User: What is the target, and where is the site?

Advisor: It is a DUF2513 domain-containing protein from Rhodobacterales, possibly just one domain of it. The modelled site is a mostly helical surface toward its C-terminus. All structures and binding effects here come from computation rather than experiment.

User: Here is the target: MPKRDLERLRAILFKAESIDINEDDYVSGYIDMMSDLSAEDAYQLLLMRDAGLIEGKDAGLGLFRITNAGHDFLDAVRDEGIWEKTKSRIVKAGGSATLDVVKEIAVSLISRAVLG

And the starting binder, a nanobody numbered sequentially along its chain: QVQLQESGGGTVQPGGSLKLSCSAAPERTSSIIAMGWFRQAPGQEREFVAGIISVGSKTYYADSVKGRFTISRDNAMNAVYLQMNSVKAEDTAVYYCAAVTSVRNLSGADAYDYWGQGTQVTVSS

The predicted pose of the binder on its target:
Amino acid sequence: MPKRDLERLRAILFKAESIDINEDDYVSGYIDMMSDLSAEDAYQLLLMRDAGLIEGKDAGLGLFRITNAGHDFLDAVRDEGIWEKTKSRIVKAGGSATLDVVKEIAVSLISRAVLG
Amino acid sequence: QVQLQESGGGTVQPGGSLKLSCSAAPERTSSIIAMGWFRQAPGQEREFVAGIISVGSKTYYADSVKGRFTISRDNAMNAVYLQMNSVKAEDTAVYYCAAVTSVRNLSGADAYDYWGQGTQVTVSS
């Protein structure tokens, strides 16, 4: 059974952020990622839609927009130092976490840097 | 490389208000994770005043300024503001803007890797 792959999920979101809105359907705000989408990538897209990070009826085919929650998630895990520490905490806690928990860990690490 | 520039400092009467601004430029290739304000009065150590992280715009305040100061951010302009209300004489200090651009194994003020030049705030009658 396919599993949540946090590295792949994060890489897909970064790639999606770099893609311009589809000019033929600019009203939806959807991007088109269909041409380079693997089956593993499609599964991560479906998981991200389930979590509200992306929106689109055909998101598993690579047609979607990133939601505000998706942008917040990306911002939380964008820094490589934060990302490495977040992964380390997940491994120490048993090796899995929901996307909400991943974001909470990352925000906690950022907050500790701000406050000292 | 980030350059921080503060503005808005000056003289204000006790009980008055002042708004400080800090802009980050030229920042195109790396993300600012967090921005904050510190202050230093003559003969004192630099102290944390307020901070804001980029994710969800979560804010943090020193106890001495809670309820009087508000930190805010303009994501489009990559700028941060400090609204200072109900100012007191003990708020007199040089105020520094600072930014965190990468997480390192450092804490407190040392976690901030970029600093502005400072702007003087003087609270006097």

What do the binder mutations G56S in CDR2 and S102N in CDR3 do?

Advisor: The starting design has no reliable pose, so neither old residue has contacts to describe. The pair is expected to hurt. The variant cannot be placed confidently either, leaving the cause unclear, and the start remains the reference, the best design so far.

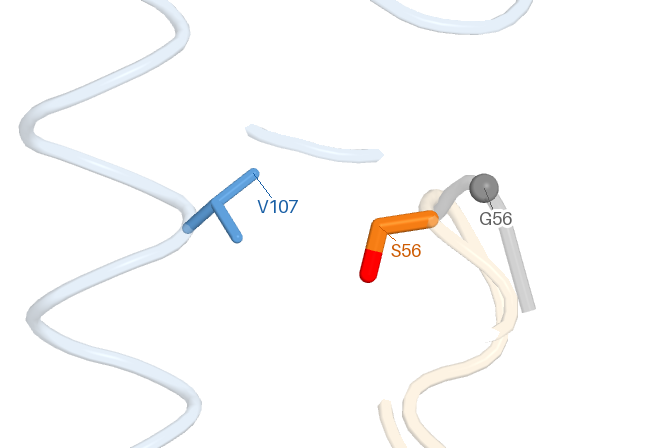
G56S near target V107, with the old side chain gray, the new one orange and target residues blue. Dashes in these pictures mark polar contacts in a single prediction; the text follows the consensus of the predictions, so the two can differ.

User: What about V103Y and L106R, both in CDR3?

Advisor: Again, the old residues have no dependable contacts. Predicted affinity increases, and this becomes the reference. Y103 makes a backbone hydrogen bond to target D79 and lies against target G81, I82, L109 and A113, while R106 only grazes A113. The broad tyrosine ring plausibly helps seat the loop, though the mutations are not separated here.

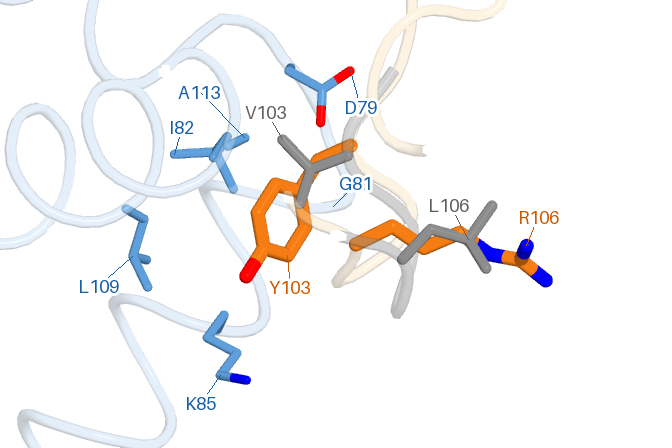
V103Y and L106R with target D79, G81, I82, K85, L109 and A113.

User: And V100F, also in CDR3?

Advisor: V100 has no consistent contact with the target. The mutation is predicted to be strongly beneficial and is carried forward. F100 rests on target A113 and V114, suggesting that the ring reaches a nonpolar surface that valine is too short to cover.

Nearby contacts rearrange. Binder S107 gains contact with target A113 as Y103 loses it, and binder G108 switches its backbone hydrogen bond from target L115 to A113. Binder Y112 gives up a hydrogen bond to the backbone of target V114.

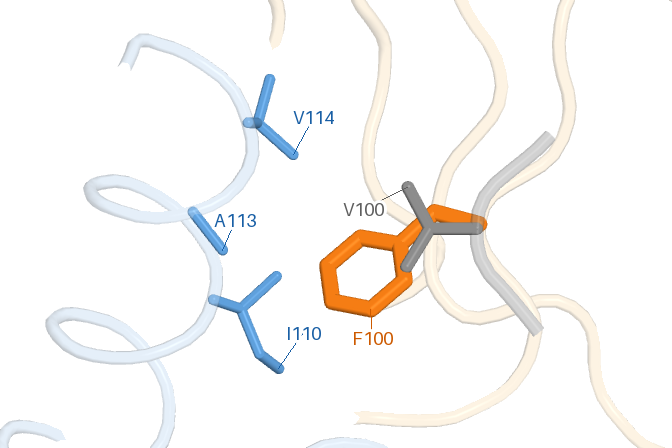
V100F with target I110, A113 and V114.

User: What happens with N105D and Y112L in CDR3?

Advisor: Binder N105 hydrogen-bonds to target K85, and Y112 sits against target V114. Predicted affinity decreases sharply, and the pose becomes uncertain, so both are dropped. Aspartate could in principle pair with lysine, while leucine removes an aromatic face, but this variant cannot assign the blame.

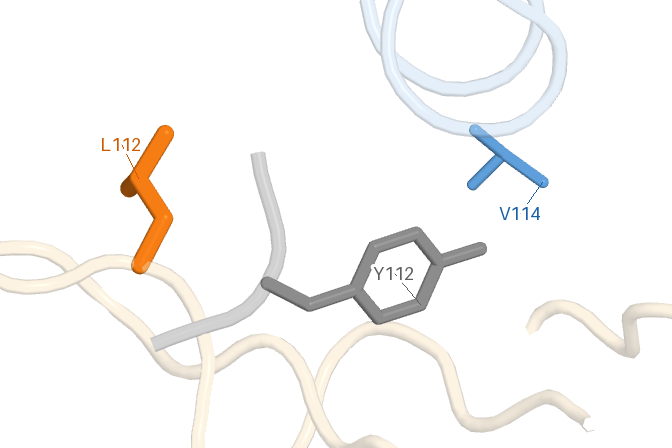
Y112L near target V114, with the variant overlaid on the earlier pose.

User: How does S31M in CDR1 fare?

Advisor: S31 only brushes target R78. The change is predicted to be neutral, so serine stays. M31 finds no lasting contact, suggesting that extra length has little to offer at this edge of the interface.

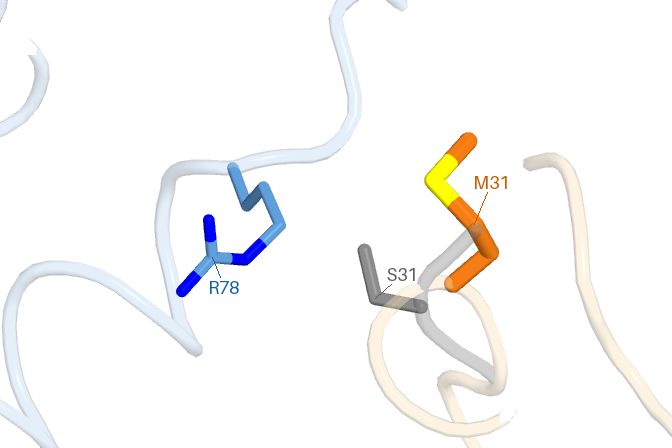
S31M with target R78.

User: And I33D, in the same loop?

Advisor: I33 packs against target D79 and I110. Aspartate is expected to hurt badly and is not kept. No trustworthy pose remains, probably because the mutation removes nonpolar packing and brings a negative charge close to the target's own aspartate.

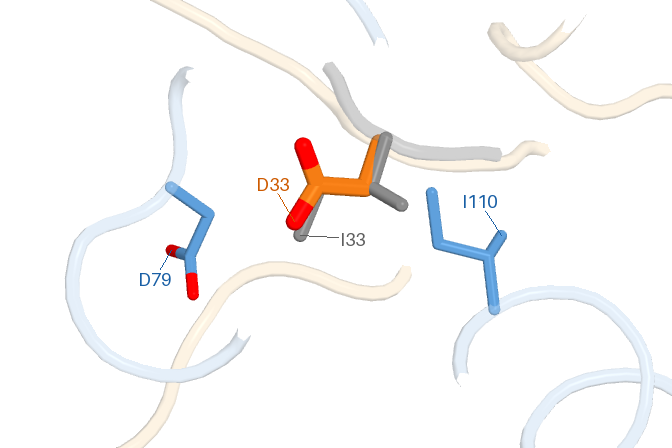
I33D near target D79 and I110, with the variant overlaid on the earlier pose.

User: What about K58Y in CDR2 together with Y103V?

Advisor: Binder K58 skims target V107, while Y103 has its backbone bond to target D79 and contacts G81, I82 and K85. The combination is predicted to be highly deleterious, and the reference holds. The variant has no dependable placement. Losing the ring at 103 is a likely cause, although K58Y may contribute.

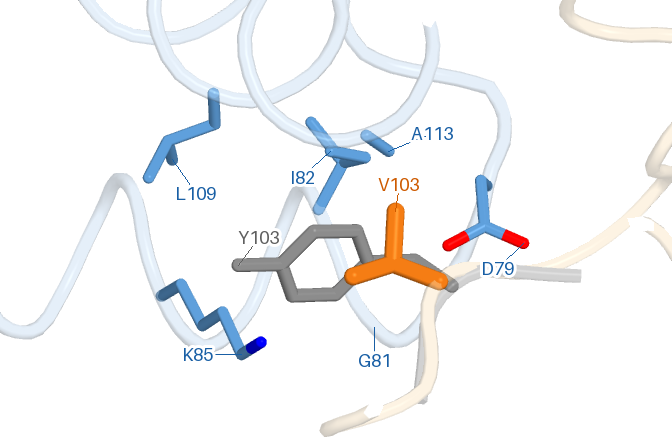
Y103V with target D79, G81, I82, K85, L109 and A113.

User: What do G56A and F100T do together?

Advisor: Binder G56 hardly meets target D72, whereas F100 covers target A113 and V114. Predicted affinity decreases steeply, so neither is retained. The model can no longer place the binder reliably. Small, polar threonine probably cannot replace the ring, but the alanine's effect is not isolated.

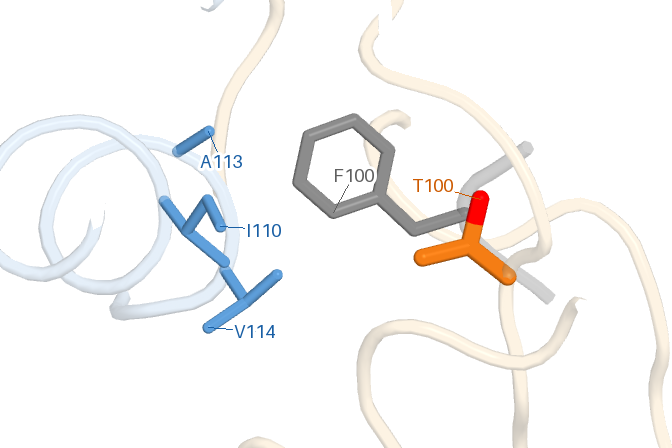
F100T with target I110, A113 and V114.

User: How about I33M with Y112F?

Advisor: Binder I33 touches target D79 and I110, and Y112 touches target V114. This pair is expected to help, giving a new reference. M33 keeps both contacts and adds target I82, F112 stays on V114, and binder F100 trades V114 for I110. Flexible methionine may fit better between the isoleucines, and phenylalanine preserves the ring without the hydroxyl. Either or both could account for the gain.

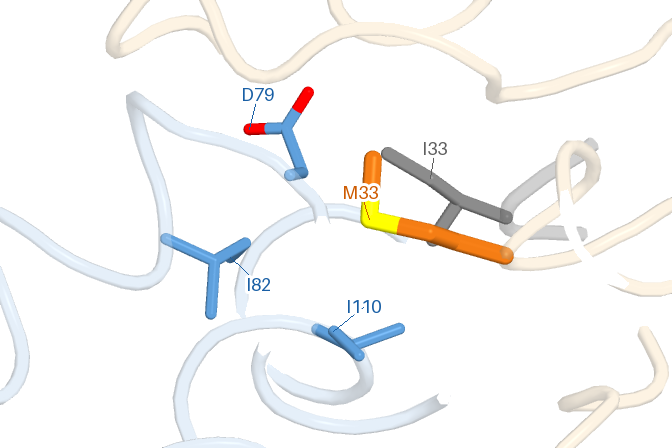
I33M with target D79, I82 and I110.

User: Does S102I in CDR3 matter?

Advisor: S102 has only glancing contact with target D79. Predicted affinity is essentially unchanged, and the reference keeps serine. Isoleucine makes the same marginal contact, so it apparently finds no useful nonpolar surface.

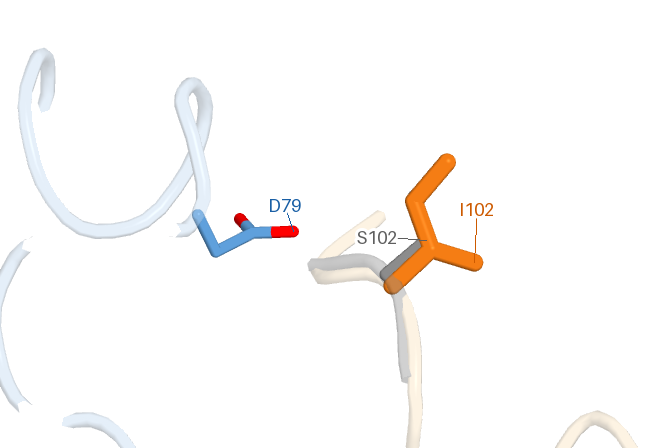
S102I with target D79.

User: What does F112L do?

Advisor: Binder F112 lies on target V114. Leucine is predicted to be very deleterious and is set aside. The pose is no longer reliable, suggesting that hydrophobicity alone is insufficient here. Leucine at this position might also explain the result for N105D with Y112L.

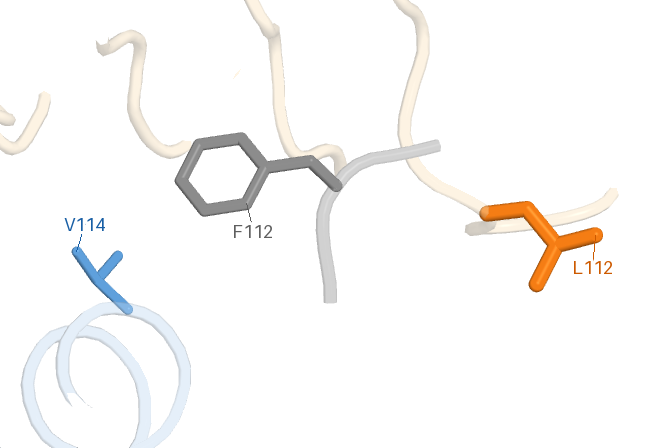
F112L near target V114, with the variant overlaid on the earlier pose.

User: And F112V?

Advisor: This replaces the same ring on target V114. It is expected to hurt considerably, so phenylalanine remains. V112 makes no stable target contact, binder F100 exchanges target I110 and A113 for V114, and binder N105 loses its bond to target K85. An aromatic residue at 112 may both cover the target and support the shape of CDR3.

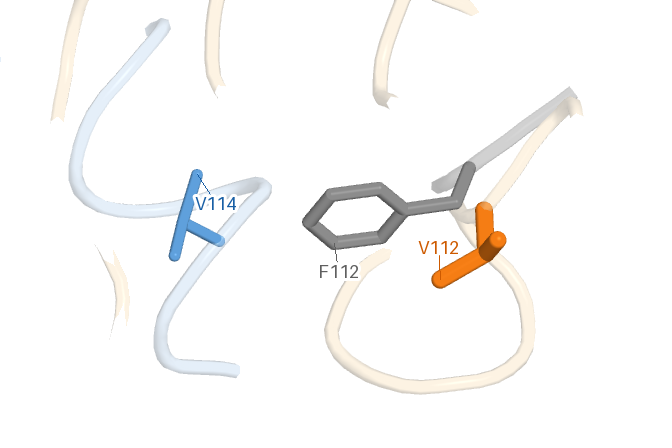
F112V with target V114.

User: What about F100V with S102N?

Advisor: Binder F100 now contacts target I110 and A113, and S102 grazes target D79. There is a large decrease in predicted affinity, and both mutations are discarded. V100 scarcely reaches target V114, while N102 still just brushes D79. Lost ring packing is the likelier cause, consistent with the predicted gain from V100F alone.

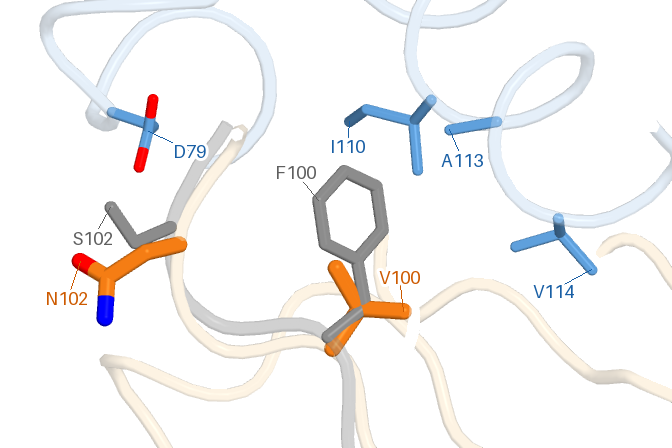
F100V and S102N with target D79, I110, A113 and V114.

User: What is the effect of S30Q in CDR1?

Advisor: S30 lightly touches target D75 and R78. The mutation is predicted to be neutral, leaving the reference as it is. Q30 forms no persistent contact, so this position, like its neighbor 31, seems peripheral.

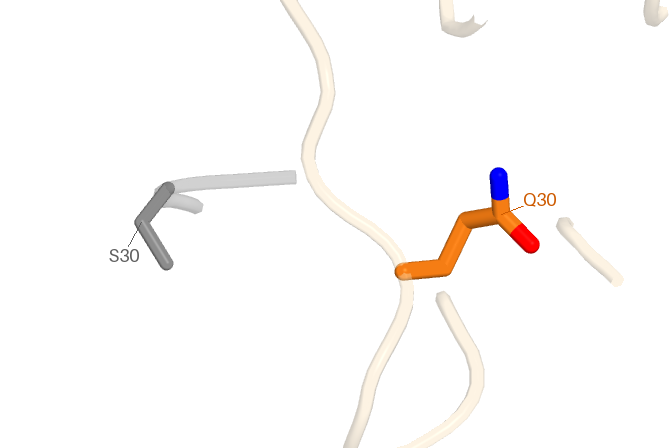
S30Q, with the old binder overlaid on the new pose and no target residue close enough to draw.

User: How do V55I in CDR2 and G108R in CDR3 fare?

Advisor: Binder V55 nestles against target D72, D75, A76 and V107, and G108 shares a backbone hydrogen bond with target A113. Together the mutations are expected to hurt greatly, and neither is adopted. I55 keeps those contacts except D72, but R108 has no steady contact. Binder S107 loses target A113 and G116, and N105 loses its bond to target K85. Arginine may disrupt a close backbone approach that glycine permits, though V55I could share responsibility.

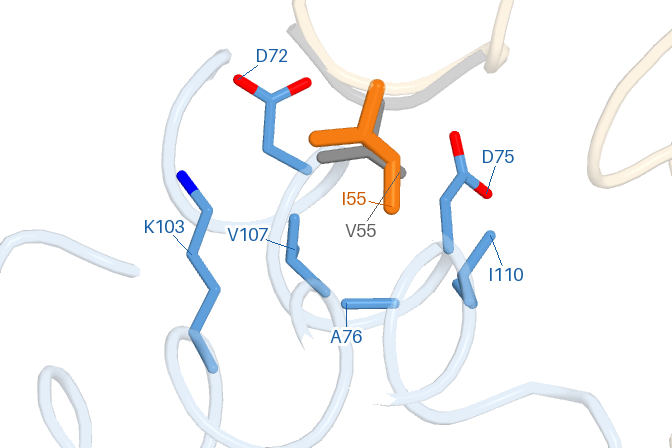
V55I with target D72, D75, A76, K103, V107 and I110.

User: And G51V in CDR2?

Advisor: G51 makes no regular contact with the target. Valine is predicted to be beneficial and joins the reference. V51 reaches target V114, and binder F100 regains it. Meanwhile, binder F48 loses target V114, S107 loses G116, and N105 loses its bond to K85. Filling space beside V114 with a compact nonpolar side chain apparently outweighs those losses.

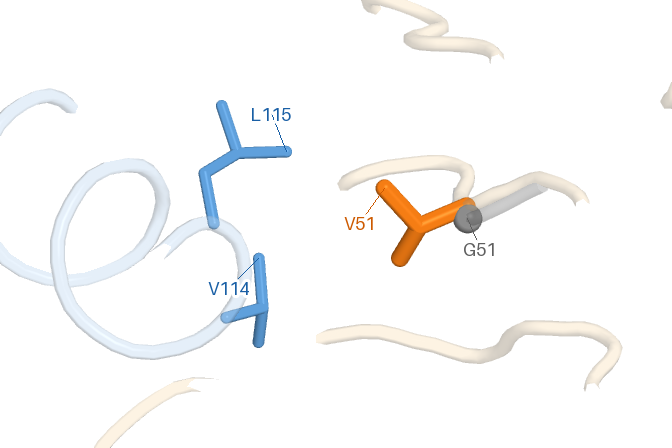
G51V with target V114 and L115.

User: What does Y103R do?

Advisor: Binder Y103 has its backbone bond to target D79 and lies across G81, I82, K85 and A113. Predicted affinity decreases dramatically, so tyrosine stays. The arginine variant has no convincing pose. It probably lacks the ring's broad packing and may be repelled by target K85.

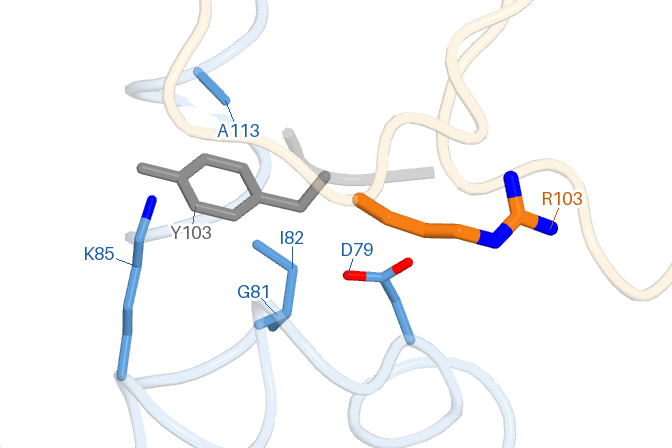
Y103R with target D79, G81, I82, K85 and A113.

User: Which design is best overall, and what does this target want?

Advisor: The best carries I33M, G51V, V100F, V103Y, L106R and Y112F. It has a confidently modelled interface and far higher predicted affinity than the start.

Its sequence is: QVQLQESGGGTVQPGGSLKLSCSAAPERTSSIMAMGWFRQAPGQEREFVAVIISVGSKTYYADSVKGRFTISRDNAMNAVYLQMNSVKAEDTAVYYCAAFTSYRNRSGADAFDYWGQGTQVTVSS

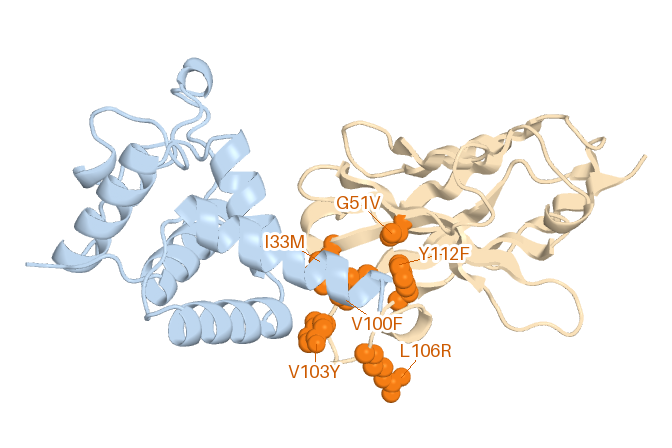
The final complex, with the target pale blue, the binder pale orange and side chains that differ from the start as orange spheres.

The predictions favor nonpolar coverage of target I82, I110, A113 and V114, led by three aromatic residues in CDR3. Binder F100 covers target I110, A113 and V114, and F112 also meets V114. Binder Y103 spans target G81, I82, K85 and A113 while making a backbone bond to D79.

Around them, the models favor an uncharged, hydrophobic residue such as methionine at binder 33 and valine at 51. Glycine at binder 108 is worth preserving for its backbone bond to target A113, though it is never tested alone. Binder F48, I53, V55, Y60 and S107 complete the modelled interface, extending it to target D75, A76, V107, S111 and L115.

The predictions argue against smaller side chains in place of the three rings, aspartate at binder 33 and arginine at binder 103. The larger side chains tried singly at binder 30, 31 and 102 offer no predicted gain.